Client: The target is the cytotoxic translational repressor of a bacterial toxin-antitoxin stability system: MNWTIKITNKAAKQVDKLPKSAKATLLLLLRDIERNGPSTSGSWKNYGKLKGMIGDKRHCHLMKGKPTYVCCWEVIDKQVKLIEVYYVGTHEKAPY

The starting nanobody, numbered sequentially along its chain, is: QVQLQESGGGLVQPGGSLRLSCAASGDLSNVLRMGWYRQAPGHQRELVAVKISETITHYTESVKGRFTISRDNARKMVYLQMNSLKPEDTAVYYCNAILGRGPDDPSGAYDYWGQGTQVTVSS

Predicted structure:
């Protein structure tokens, strides 16, 4: 039922630097992924799989505006229900 | 409103241990995250350890393997067990909580901070 999320050290620092509204959105997103899995795209804006990347990498927008903030994660193992958040920051600097 | 009260700081020798406690009171129904930050004189406040979600626990690199964050939801407490303390760990330690506006409302969040507890690692 519950998914386990890991976070890289870099991404965790990026979470701490988010504007308050983007941070709140991210925290709700992570809770949703933990409970419902990384494929629950219906509630989250601009959710998508990142094509052309090694591994099952996905993203979603945390807030619109200047700048736009995004969260990127990789589905590490569907059998043990593990994902890793590896980027939280502006869309401009996102690794895709 | 949420109130946070830290305790357990003090003076300790290098290599020693302390356990910090943070008692939370008030309406905790929308708590999204709880954690510990620290601030040394002349430095910006830095993240130490957080429970970002039900499954995500993150430690800043300098404390990994030495510090452990834990939570007692029934008692509304968050703890920071600090082992193998170093002079570099000397700081005021703050408990922090982030609450959403409502259970499904991402439109903003409230940060709550305790008053801090001093940890001094020195002979």
């Amino acid at each position: 039922m519950n998914w386990t999320i890991k976070i890289t050290n870099k991404a965790a620092k990026q979470v701490d630097k988010l504007p308050k509204s983007a941070k709140a959105t991210l925290l709700l997103l992570l809770r949703d992924i933990e409970r419902n899995g990384p494929s629950t795209s219906g509630s989250w804006k601009n959710y998508g799989k990142l094509k052309g990347m090694i591994g099952d990498k996905r993203h979603c927008h945390l807030m619109k505006g200047k700048p736009t903030y995004v969260c990127c994660w990789e589905v590490i193992d569907k059998q043990v229900k593990l994902i890793e958040v590896y980027y939280v920051g502006t869309h401009e600097k996102a690794p895709y | 409103q949420v109130q946070l009260q830290e305790s357990g700081g003090g003076l300790v020798q290098p290599g020693g241990s302390l356990r910090l406690s943070c008692a939370a009171s008030g309406d905790l129904s929308n708590v999204l995250r709880m954690g510990w930050y620290r601030q040394a004189p002349g430095h910006q406040r830095e993240l130490v350890a957080v429970k970002i979600s039900e499954t995500i626990t993150h430690y800043t690199e300098s404390v990994k393997g030495r510090f452990t964050i834990s939570r007692d939801n029934a008692r509304k407490m968050v703890y920071l067990q600090m082992n193998s303390l170093k002079p570099e760990d000397t700081a005021v330690y703050y408990c922090n909580a982030i609450l959403g506006r409502g259970p499904d409302d991402p439109s903003g969040a409230y940060d709550y901070w305790g008053q801090g507890t001093q940890v001094t690692v020195s002979s």

Consultant: Every structure and outcome here comes from computation, with no affinity measured.

Client: L32Y/H58R: keep or toss, binding-wise?

Consultant: Toss; predicted binding is far worse. In the starting design, L32 in CDR1 rests on target helix residues A24, L27 and L28, while H58 in CDR2 lies against the target's N9 and A12. The variant has no reliable pose. Either larger side chain might crowd its site.

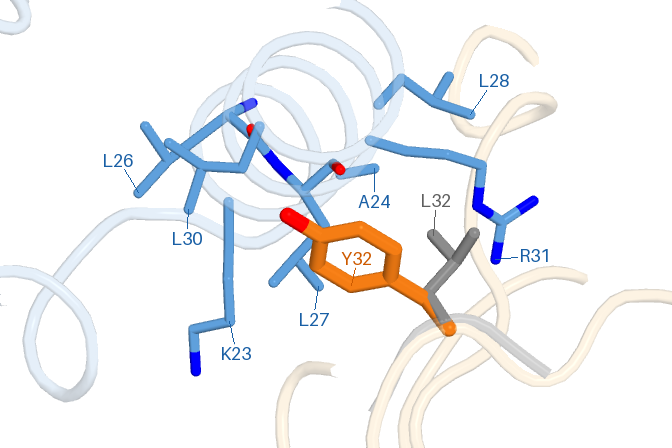
L32Y overlaid on the earlier pose near target A24, L27 and L28, with the old side chain gray, the new one orange and target residues blue. Each close-up shows one of several predicted models, with close polar atoms joined by dashes; only those that persist from model to model count as bonds in the text.

Client: Does R33M leave the binder's affinity intact?

Consultant: Predicted affinity actually increases, making this the incumbent. R33 in CDR1 forms a salt bridge with target D16 but also sits near the positive target K23. Methionine keeps the packing on target L27 and drops both charge interactions. Relief from repulsion seems to outweigh the lost bridge.

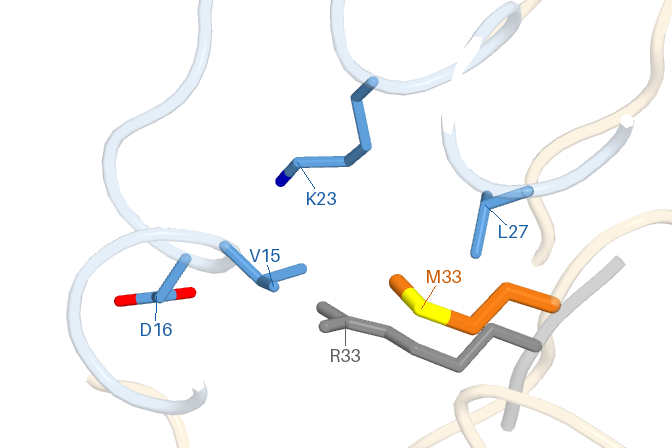
R33M beside target V15, D16, K23 and L27.

Client: Could Y110D cost the binder some of its grip?

Consultant: Yes, the modelled grip loosens, so the incumbent stays. Neither side chain at this CDR3 position touches the target consistently. Elsewhere, binder L32 and I52 gain backbone hydrogen bonds to target R31, but binder T55 loses its packing on target T4 and E34 and its bond to the target's I5 backbone. The cost may be indirect.

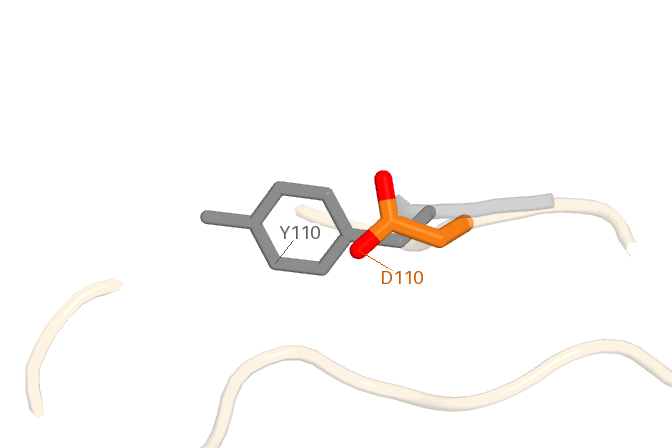
Y110D, with no target residue close enough to draw.

Client: Relative to the incumbent, is S53R a tighter or a looser binder?

Consultant: Far looser, by prediction, and it is dropped. S53 in CDR2 hydrogen-bonds to target E34. Arginine could in principle pair with that acid, yet no credible complex emerges. It is probably too long here, and the target's R31 and R35 may repel it.

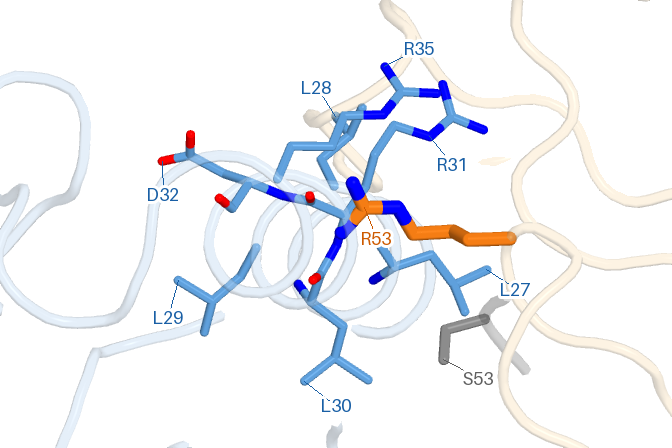
S53R overlaid on the earlier pose near target L30, R31 and R35.

Client: Could I98F/Y110D give the binder a tighter hold?

Consultant: Yes, a much tighter predicted hold, and it becomes the incumbent. I98 in CDR3 only grazes target K23 and L27, whereas phenylalanine packs against both, plus target K20 and A24. Binder D110 now forms a salt bridge with that K20. Since Y110D alone does worse, the ring apparently makes the difference, perhaps partly by positioning the aspartate.

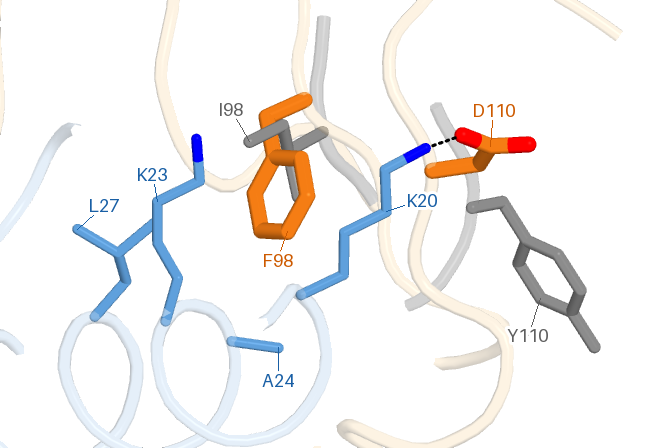
I98F/Y110D beside target K20, K23, A24 and L27.

Client: Does the M33R variant bind more tightly than the incumbent?

Consultant: No, much less tightly in the prediction, so M33 stays. Methionine packs on target K23 and L27. Arginine recovers the bridge to target D16 but again brings positive charge near K23, and binder P106 loses contact with target A24 and L28. The neutral side chain wins in both backgrounds.

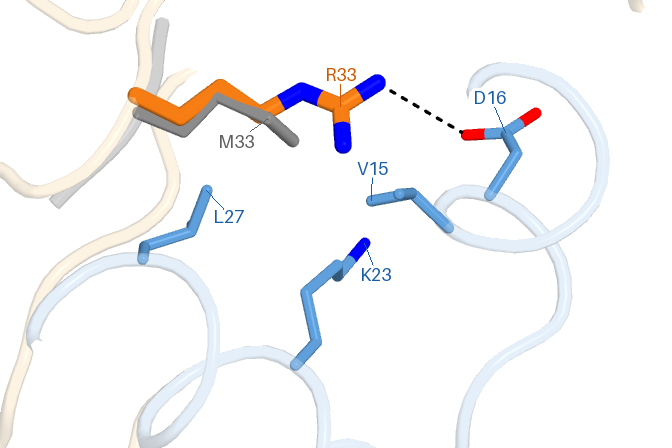
M33R beside target V15, D16, K23 and L27.

Client: S53R/I56L: keep or toss?

Consultant: Toss; computed binding worsens sharply, with no dependable pose. In the incumbent, S53 bonds to target E34, and I56 in CDR2 packs on target strand residues I5 and I7. S53R has the same effect alone, so this says little about leucine at 56.

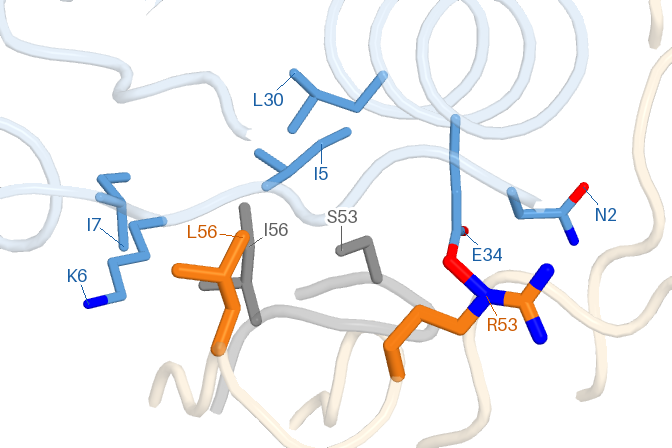
S53R/I56L near target I5, I7, L30 and E34.

Client: Does L32I/D111L leave affinity intact?

Consultant: No, predicted affinity drops steeply, and the incumbent stands. Isoleucine at 32 keeps target A24 and L27 and adds a backbone bond to target R31, but loses target L28. D111 in CDR3 brushes target K20 and K23, while leucine brushes only K23. Poorer hydrophobic fit or the loss of an acid near those lysines could be responsible.

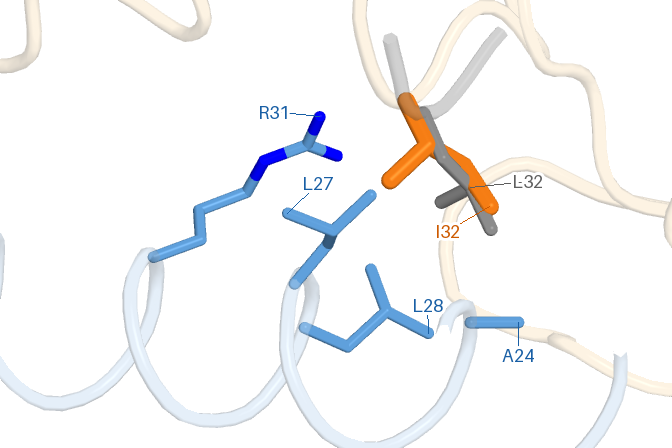
L32I beside target A24, L27, L28 and R31.

Client: Could I52L/I56D cost the binder some grip?

Consultant: Yes, the predicted grip loosens greatly, so neither is kept. I52 in CDR2 lightly touches target I7, A12, L27 and L30, and I56 packs on target I5 and I7. The variant finds no convincing pose. Aspartate against those oily side chains is the likelier problem, though I52L may contribute.

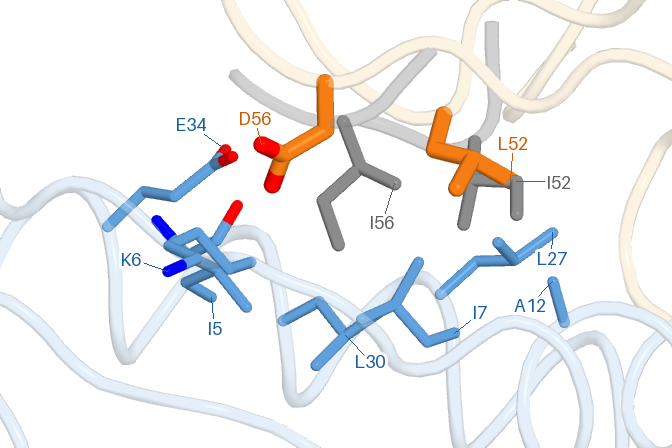
I52L/I56D overlaid on the earlier pose near target I5, I7, L27 and L30.

Client: Is L32D/A109F tighter or looser than the incumbent?

Consultant: Much looser, as modelled, and it is discarded. L32 covers target A24, L27 and L28, while A109 in CDR3 skims target K20 and A24. With both replaced, the pose is uncertain. Burying an acid against leucines is usually costly, and phenylalanine may not fit where alanine does.

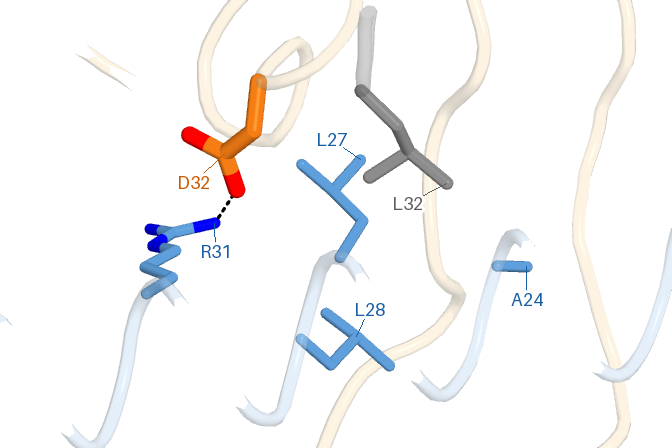
L32D beside target A24, L27, L28 and R31.

Client: Could T55G/D104Y tighten the hold?

Consultant: No, the expected hold is far looser, with no trustworthy pose, so the incumbent remains. T55 in CDR2 packs on target T4 and E34 and hydrogen-bonds to both E34 and the target's I5 backbone. D104 in CDR3 merely grazes target L28. Glycine removes a well-connected side chain and adds flexibility, making it the stronger suspect, though neither replacement appears alone.

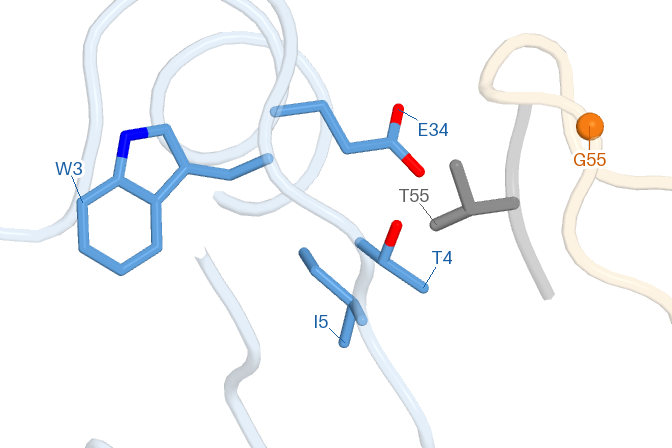
T55G overlaid on the earlier pose near target T4, I5 and E34.

Client: Does P106A bind more tightly than the incumbent?

Consultant: No, about as tightly by prediction, so proline stays. P106 in CDR3 packs on target A24, T25 and L28, and alanine reaches only A24. Other contacts shift both ways: binder Y37 gains packing on target D16, for example, while binder E54 loses its backbone bond to target E34. The proline's extra contacts appear dispensable.

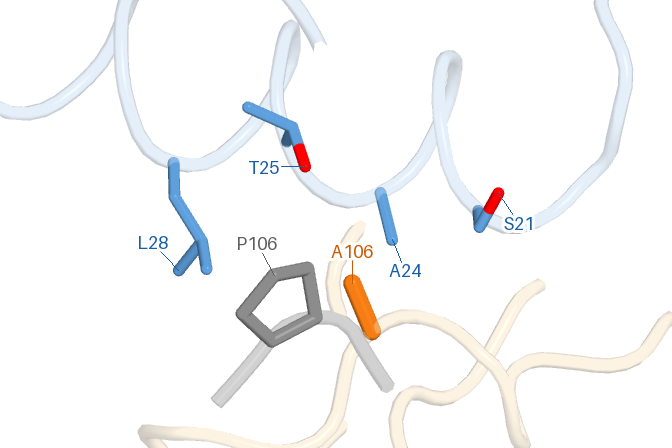
P106A beside target A24, T25 and L28.

Client: D105T: keep or toss?

Consultant: Either; predicted binding is essentially unaffected, and D105 is retained. This CDR3 aspartate hardly reaches target L28, and threonine makes no lasting contact. Binder P106 also slips off L28, again suggesting that this contact matters little.

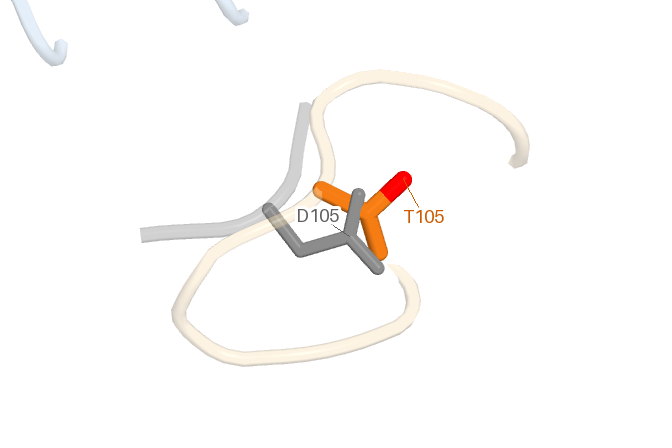
D105T, with no target residue near enough to show.

Client: Does F98D/R101V leave affinity intact?

Consultant: No, computed affinity falls heavily, and the variant is dropped. F98 packs on target K20, K23, A24 and L27, whereas R101 in CDR3 has no regular partner. No reliable pose remains. Despite the nearby lysines, aspartate may be a poor substitute for that packing, though valine could also disturb the loop.

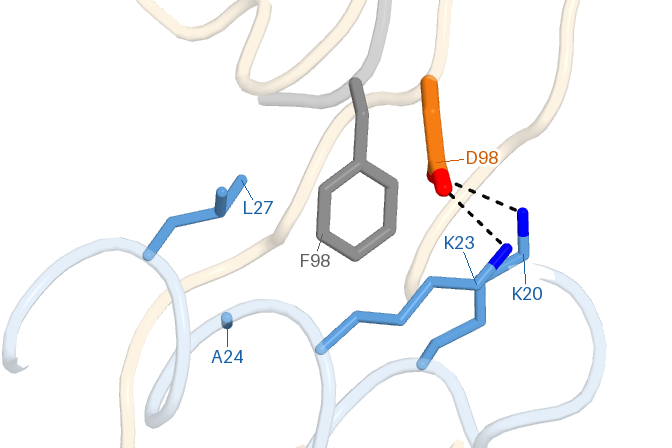
F98D beside target K20, K23, A24 and L27.

Client: Could F98S/G100L cost the binder some grip?

Consultant: No, the predicted grip tightens, and this is the new incumbent. Serine trades the ring's packing for a hydrogen bond to target K23. At CDR3 position 100, where glycine has no stable contact, leucine covers target A24 and L28, which binder L32 gives up. Binder M33 also gains target V15. Leucine plausibly makes up for the missing ring, but the credit belongs to the pair.

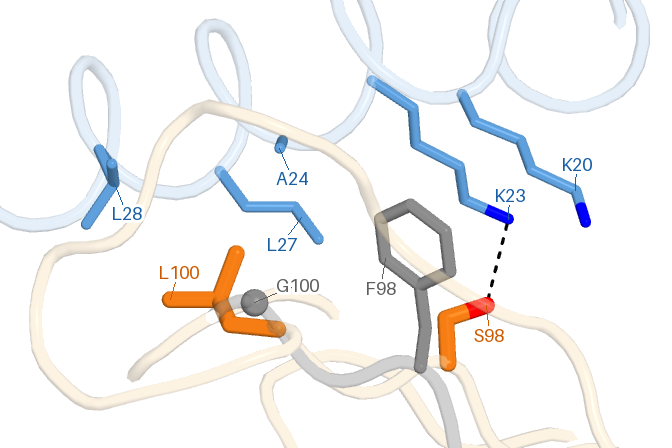
F98S/G100L beside target K23, A24, L27 and L28.

Client: Is H58K/P106V tighter or looser than the incumbent?

Consultant: Far looser in the model, so both are rejected. H58 now packs on target I7, N9 and A12 and hydrogen-bonds to N9 and the I7 backbone. Lysine trades all that for a salt bridge with target D16, while valine at 106 touches target A24 instead of L28. The pose shifts, and the binder's framework residue Y37 loses its bond to D16. Since position 106 tolerates alanine earlier, lysine seems the likelier cause.

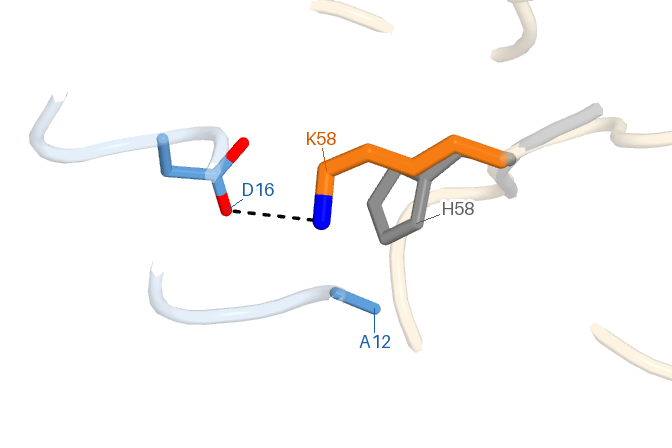
H58K near target A12 and D16, with the old binder overlaid on the new pose.

Client: Could S98Y/D105I give a tighter hold?

Consultant: No, a much looser predicted hold, leaving the incumbent in place. S98 bonds to target K23, and D105 lightly touches target A24 and L28. The variant lacks a credible pose. Phenylalanine fits at 98 earlier, so a ring alone is no explanation. Tyrosine might compete for room with binder L100, or isoleucine might reshape the loop.

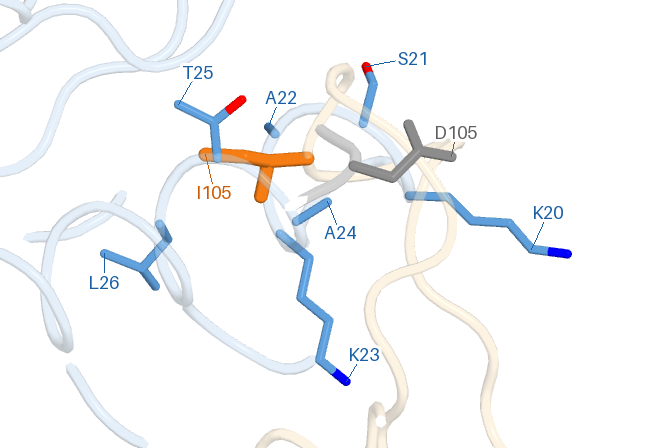
D105I overlaid on the earlier pose near target S21, A24 and T25.

Client: Does E54D/R101W bind more tightly than the incumbent?

Consultant: No, it is predicted to bind far less tightly and is set aside. E54 in CDR2 packs on target E34 and R35, makes a backbone bond to E34 and forms a salt bridge with R35. The shorter aspartate keeps the bridge and the unfavorable closeness to E34's charge, but loses the packing and backbone bond. Tryptophan removes R101's repulsion with target K20 yet scarcely touches it. Glutamate's reach may matter, though tryptophan could share the blame.

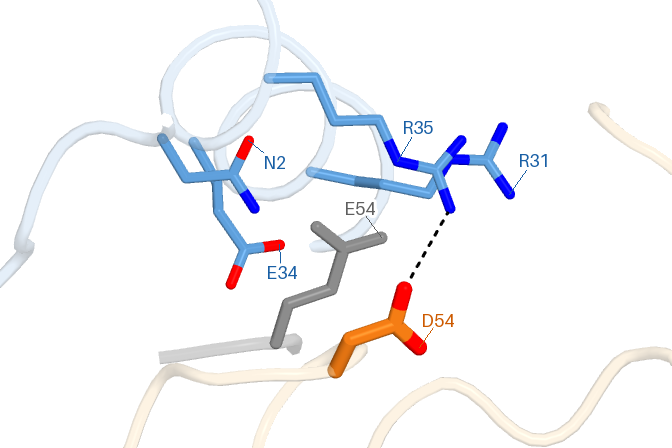
E54D beside target R31, E34 and R35.

Client: Y59S: keep or toss?

Consultant: Either; predicted binding is about the same, so Y59 stays. Both side chains at this CDR2 position only brush target N9. Binder T60 gains a hydrogen bond to N9 and binder M33 regains target L27, without a clear benefit. The ring seems to contribute little.

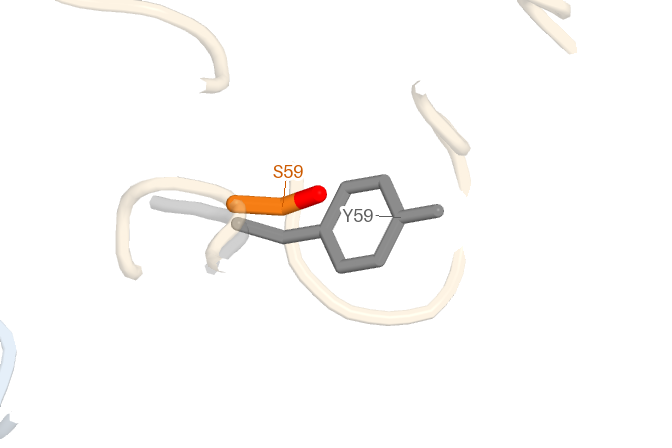
Y59S, with no target residue close enough to appear.

Client: Which design is best overall?

Consultant: The incumbent carrying R33M/I98S/G100L/Y110D, which has a confidently modelled interface and is predicted to bind far better than the start: QVQLQESGGGLVQPGGSLRLSCAASGDLSNVLMMGWYRQAPGHQRELVAVKISETITHYTESVKGRFTISRDNARKMVYLQMNSLKPEDTAVYYCNASLLRGPDDPSGADDYWGQGTQVTVSS

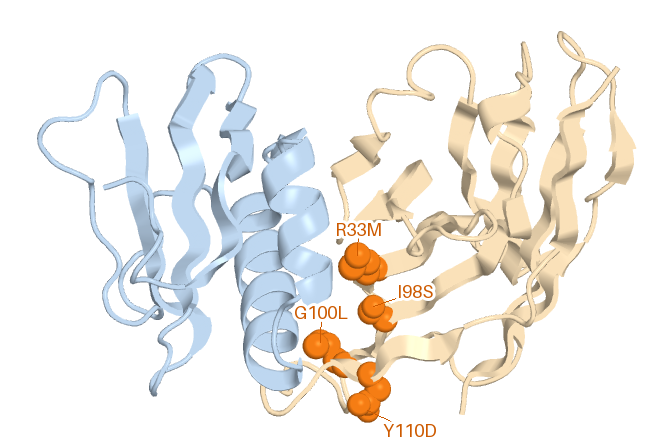
The whole final complex, with the target pale blue, the binder pale orange and side chains that differ from the start as orange spheres.

Client: What does this target want from a binder?

Consultant: The predictions favor a CDR2 fitted closely to the target's strand and E34. That means small, polar S53 and T55 for hydrogen bonds, E54 reaching target R35, hydrophobic I56 on target I5 and I7, and H58 against target N9 and A12. Framework Y37 adds a bond to target D16.

On the target's A24, L27 and L28 they favor hydrophobic cover, from binder L32 with either F98 or the better-performing pair of S98 and L100. Around the target's lysines they favor neutral M33 and well-placed acids: binder D110 pairs with K20 and D111 with K23, although D110 appears only in improved designs that also change position 98. Binder D104 similarly pairs with target R31. Positions 59, 105 and 106 each tolerate a modest replacement.

The clearest things to avoid are arginine at 33 or 53. On the weaker evidence of paired replacements, the predictions also disfavor aspartate at 32, 56 or 98, glycine at 55 and long cations at 58. A new salt bridge seems a poor bargain when it displaces good packing or brings like charges together.